# A nanobody against a histidine triad protein

A histidine on a strand, paired with another on an adjoining loop, marks this site on the histidine triad nucleotide-binding protein of Microbulbifer.

Target: MSKPSVFSRIIAGEVEADRVFEDEQCIVIRDRAPKAPTHLLIIPKKPLVNLLDAGAEDKPLLGHLLWVAAEMGRRLELDGYRLVMNNGPDAGQTVFHMHIHLLANRKMREQDLAE

Starting nanobody: QVQLQESGGGLVQAGGSLRLSCAASGSIDDIGPMGWYRQAPGKEREFVAAITWDGSTYYADSVKGRFTISRDNAKNTVYLQMNSLKPEDTAVYYCAVLDELLIHHLYWGQGTQVTVSS

Modelled complex:
Amino acid sequence: MSKPSVFSRIIAGEVEADRVFEDEQCIVIRDRAPKAPTHLLIIPKKPLVNLLDAGAEDKPLLGHLLWVAAEMGRRLELDGYRLVMNNGPDAGQTVFHMHIHLLANRKMREQDLAE
Amino acid sequence: QVQLQESGGGLVQAGGSLRLSCAASGSIDDIGPMGWYRQAPGKEREFVAAITWDGSTYYADSVKGRFTISRDNAKNTVYLQMNSLKPEDTAVYYCAVLDELLIHHLYWGQGTQVTVSS
């Protein structure tokens, strides 16, 4: 039996996390080592590894994750935010369960995109 | 706290092989994927390979087919078998483990030097 990812264990209640939102398809938690004053993780309950693991049947889920990001922006009254998905280890992925970083409440410049 | 101890580095001629080992100790009940990164002089640390508890493996494109990562769960040890070594594989190799309590945080070993001469 394979060990579920830390996100699957958080979803199952086996690991504590600061939950901001949850529905049937995803969970949103606060990052424990935030890179910005607002740093959320938007995580599908389906344990896709990253975008390369997604099939055409996952398009509605992917769209839903982006919709939830927008909903977090509205609920938290964010003036602006950046969404980042690290797709693969060479792009910095360390948890092999798909998630979107939402970063807000700090200045973020176009020139810093590769940082 | 998690302690990581690498071993197995050294000097080898191009085309040769080395096997790196990394033993994890300390508070190991909450560790996630383990793996290897490397840093060549004047370059940033880059991903090499990772392995999950269930044995799923991930490799950087530059090492696929030449390097094999494996683990011994009973010993909390991960291995990197490096075959067909090239001079561009020369680097300090660092063991890393994901801290599942901090989610994205990696703990690092001290590093072991691998030098591939032509």

All structures and binding effects here are computed, not measured. Numbering is sequential along each chain rather than by an antibody scheme. Each mutant carries replacements in the nanobody and is compared with the parent, the best design so far.

## CDR2 and the middle of CDR3

Q: CDR2's W53 rests against target K3, and CDR3's L102 grazes target R32. What do W53S and L102Y do together?

A: The mutant is predicted to bind more tightly and becomes the parent. S53 still meets K3, Y102 grazes target A33, and the backbone of binder I103 gains a hydrogen bond to target T94. Other contacts are lost, and neither replacement can be credited alone.

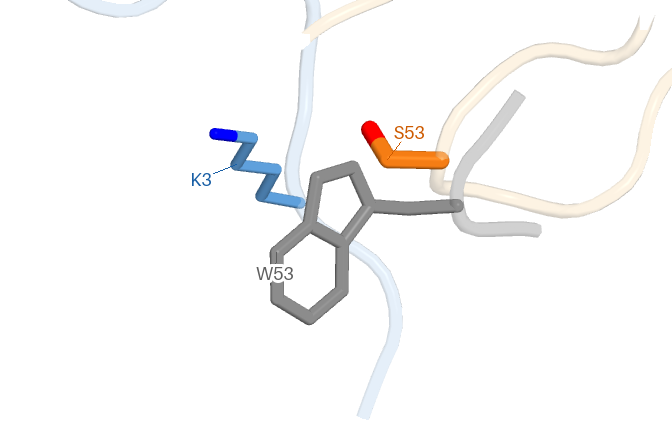
W53S beside target K3, with the old side chain gray, the new one orange and target residues blue. Each close-up shows one of several predicted models, with close polar atoms joined by dashes; a bond that most other predictions lack is treated as absent in the text.

Q: CDR3's H104 hydrogen-bonds to target D31 and touches target K35 and H39. How does H104D fare?

A: It is predicted to bind far more weakly, with no reliable placement. Putting an acid near the acidic D31 may turn a hydrogen bond into repulsion.

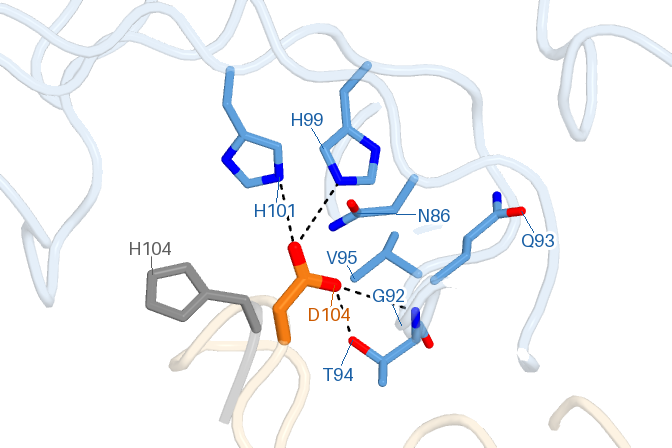
H104D with target N86, T94, H99 and H101.

Q: Binder I103 lies against target F7, L41 and V95. What if I103P accompanies H104D?

A: Weaker binding is predicted. P103 keeps only F7. D104 hydrogen-bonds to target T94, H99 and H101 but sits near D31, whose like charge may offset those bonds.

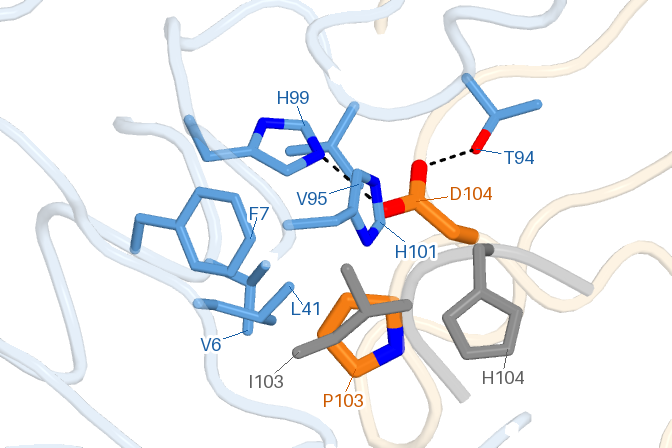
I103P and H104D with target F7, T94, H99 and H101.

Q: What does I103P alone do at that hydrophobic patch?

A: This mutant is also predicted to bind more weakly. Proline retains target F7 and the backbone bond to T94 but loses L41 and V95, suggesting that it covers too little of the patch in this parent.

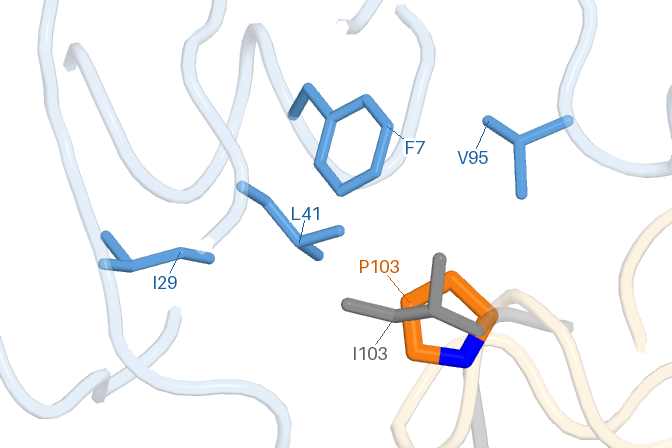
I103P with target F7, L41 and V95.

Q: CDR2's T52 touches target F96. What happens when T52V joins I103P?

A: The pair is predicted to bind far more weakly and cannot be placed with confidence. Since I103P alone costs less, T52V appears to add harm, perhaps by exchanging threonine's hydroxyl for a methyl group.

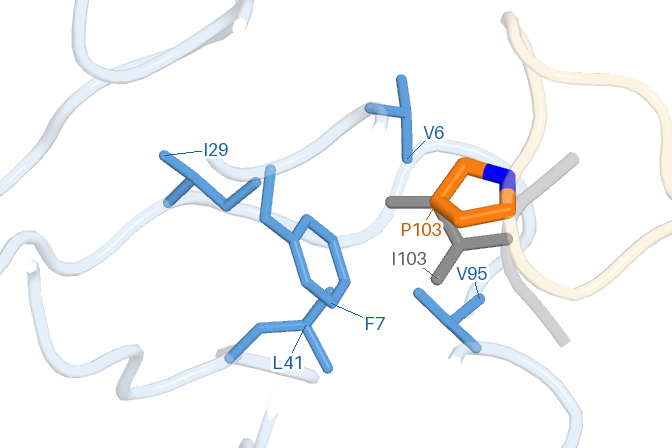
I103P with target V6, F7, L41 and V95.

## Around the target's N-terminus

Q: CDR3's E100 forms a salt bridge with target R9 and a hydrogen bond to the backbone of target V6. What follows from E100V plus T52L, beside target F96?

A: Predicted binding is much weaker, and the binding geometry is uncertain. Valine can make neither of glutamate's polar contacts, although the bulkier L52 may share the blame.

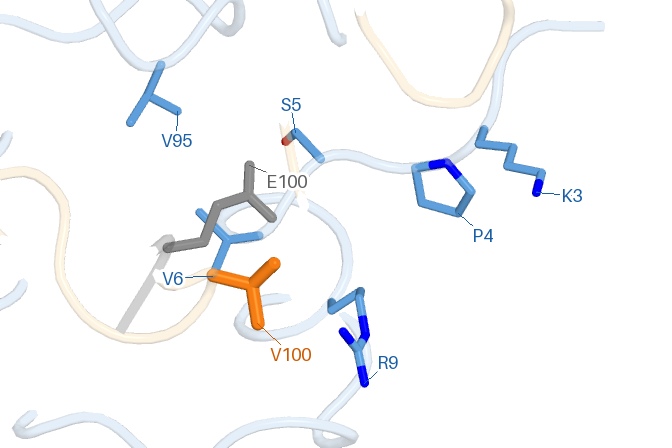
E100V with target K3, V6 and R9.

Q: Binder S53 touches target K3, and CDR3's L106 touches target T94. How do S53G and L106V fare?

A: Together they are predicted to bind more weakly. Both side chains shrink, but there is no dependable model of the contacts to explain the loss.

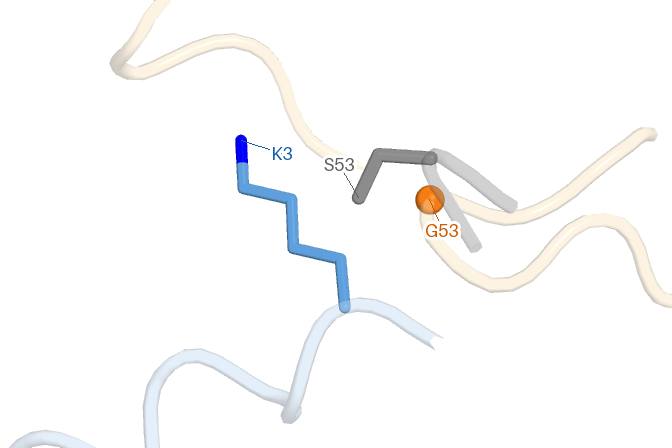
S53G beside target K3.

Q: What does E100W alone do next to target V6 and R9?

A: The mutant is predicted to bind far more weakly, with no trustworthy placement. The missing negative charge, the bulky ring or both could be responsible.

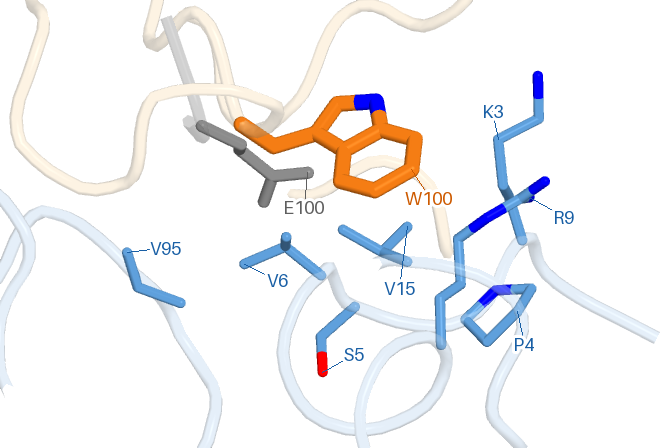
E100W with target K3, V6 and R9.

## The target's T94 loop and nearby histidines

Q: CDR1's P33 sits against target F96. What is the effect of P33F?

A: It is predicted to bind more tightly and is carried forward. F33 still meets F96, plausibly offering a broader aromatic surface. Elsewhere, binder F47 gains a backbone hydrogen bond to target D90, and binder S53 bonds to the backbone of target K3.

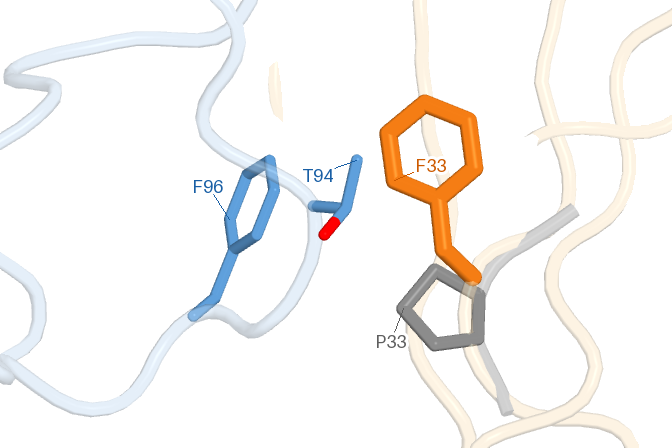
P33F with target T94 and F96.

Q: Binder I103 now touches target T94 and V95, while H104 meets target D31, A33, K35 and H39. How do I103P and H104D fare in this parent?

A: The prediction is weaker binding. P103 meets target F7 and V95, and D104 bonds to target T94, H99 and H101. However, the nanobody shifts and loses the hydrogen bonds that arrived with F33, which may outweigh the gains.

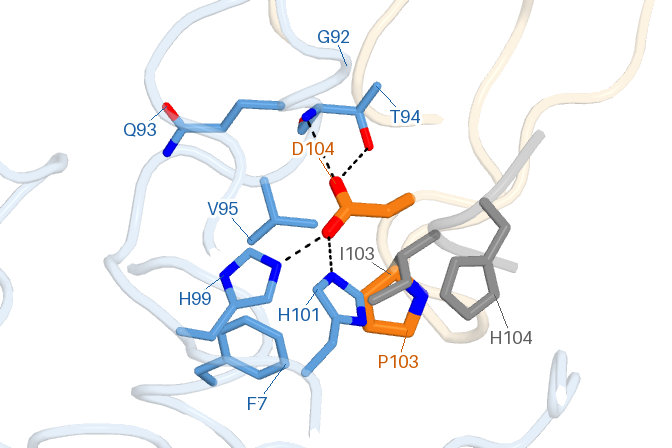
I103P and H104D with target F7, T94, V95 and H101.

Q: What if H104D alone changes this parent's partner for target D31?

A: Again the mutant is predicted to bind more weakly. D104 bonds to target T94 and H101, but binder S53 and D54 lose their bonds to the backbone of target K3. Seating the aspartate may come at CDR2's expense.

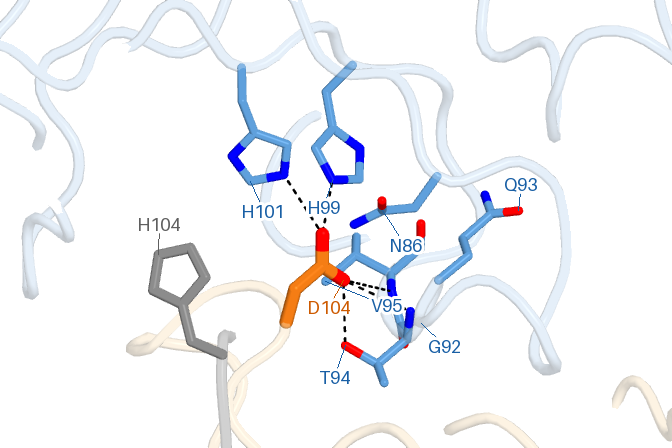
H104D with target T94, H99 and H101.

Q: CDR3's L98 leans on target T94. What happens when L98A accompanies H104D?

A: This pair is predicted to bind more tightly, and both replacements enter the parent. A98 still touches T94, while D104 hydrogen-bonds to target N86, T94, H99 and H101. Only L98A separates this mutant from the previous one, so the smaller side chain probably lets aspartate settle among those polar groups. L98A alone is untested.

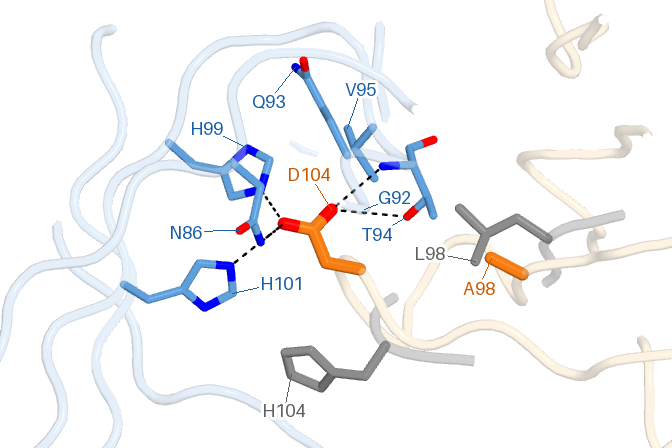
L98A and H104D with target N86, T94, H99 and H101.

Q: In CDR3, L101 touches target R32 and L106 touches target T94. What do L101K and L106F change?

A: Predicted binding is about the same, so the parent stays. K101 still meets R32, and F106 reaches target G92 as well as T94. CDR2 gains bonds to target K3 while binder H105 loses one to target K35, changes that may cancel.

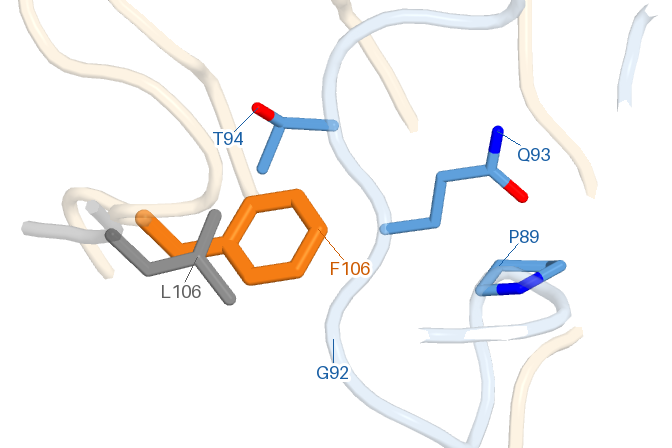
L106F with target G92 and T94.

Q: Binder I103 now contacts target F7, L41, V95 and H99. What does I103P do alongside A98 and D104?

A: Here it is predicted to bind more tightly, giving a new parent. P103 gives up only L41, and binder D104 gains packing against target N86. Proline's rigid ring may steady a loop shape that suits A98 and D104, a benefit the earlier proline mutants would have lacked.

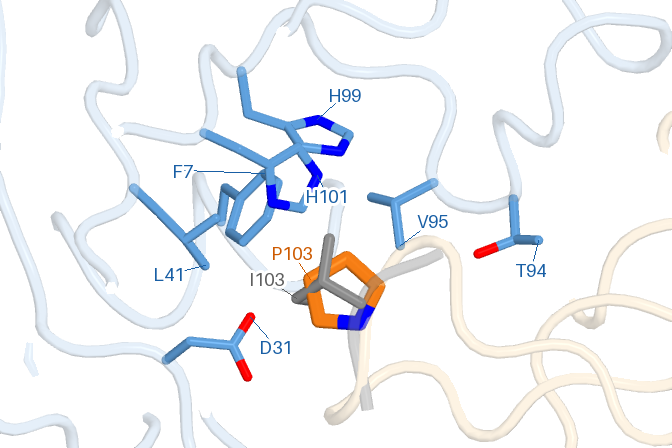
I103P with target F7, L41, V95 and H99.

Q: Binder F33 covers target T94 and F96, and D104 bonds to target N86, T94, H99 and H101. What comes of F33T with D104I?

A: The mutant is predicted to bind far more weakly and finds no convincing placement. Isoleucine's side chain cannot hydrogen-bond, and threonine offers less surface than phenylalanine. Either loss could be decisive.

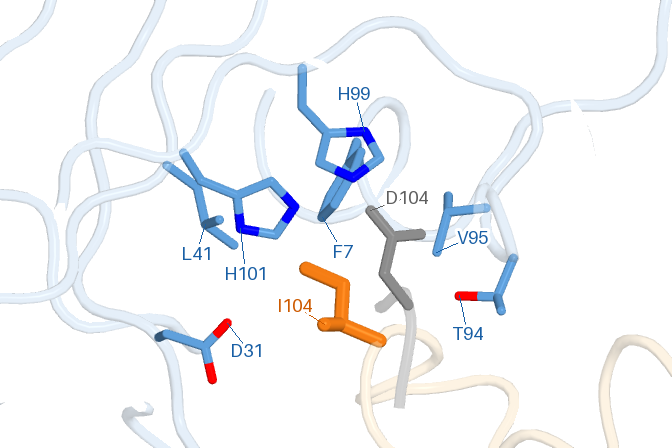
D104I with target T94, H99 and H101.

## The target's N-terminal helix

Q: Binder E100 still touches target V6 and pairs with target R9. How does E100Y fare?

A: It is predicted to bind more weakly. Y100 touches target K3, S5 and V6 and hydrogen-bonds to R9 and the target backbone at P4 and V6. These contacts apparently cannot replace the salt bridge, though lost packing at binder P103 and D104 may also matter.

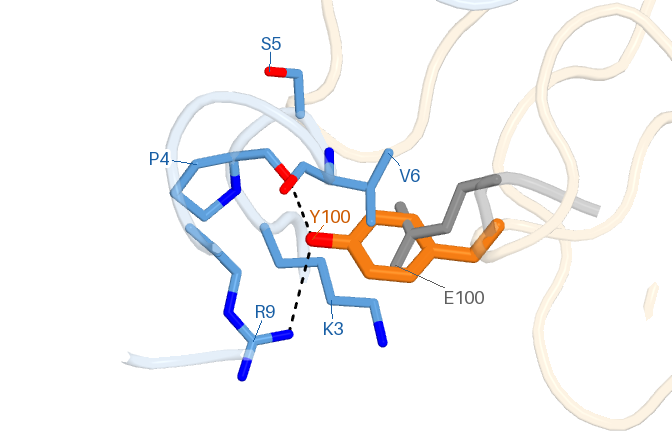
E100Y with target K3, P4, S5, V6 and R9.

## The whole interface

The best design carries P33F, W53S, L98A, L102Y, I103P and H104D. It is predicted to bind far more tightly than the starting nanobody, with a confidently modelled interface.

Final nanobody: QVQLQESGGGLVQAGGSLRLSCAASGSIDDIGFMGWYRQAPGKEREFVAAITSDGSTYYADSVKGRFTISRDNAKNTVYLQMNSLKPEDTAVYYCAVADELYPDHLYWGQGTQVTVSS

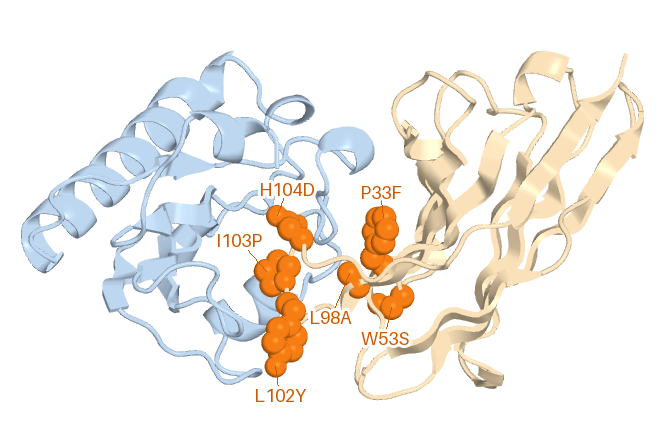
The final complex, with the target pale blue, the binder pale orange and side chains that differ from the start as orange spheres.

The predictions favor a CDR3 whose parts work together: a small alanine at 98, proline at 103 against target F7 and V95, and aspartate at 104 bonding to target N86, T94, H99 and H101. They also favor glutamate at binder position 100, opposite target R9, and an aromatic ring at 33, which joins binder T52 and Y58 around target F96. Framework residues Y37 and F47 cover target P89.

They argue against uncharged replacements for E100, and against P103 or D104 while position 98 remains leucine. Hydrophobic replacements for T52 and shrinking S53 and L106 together also look unfavorable, though that evidence comes only from combined replacements.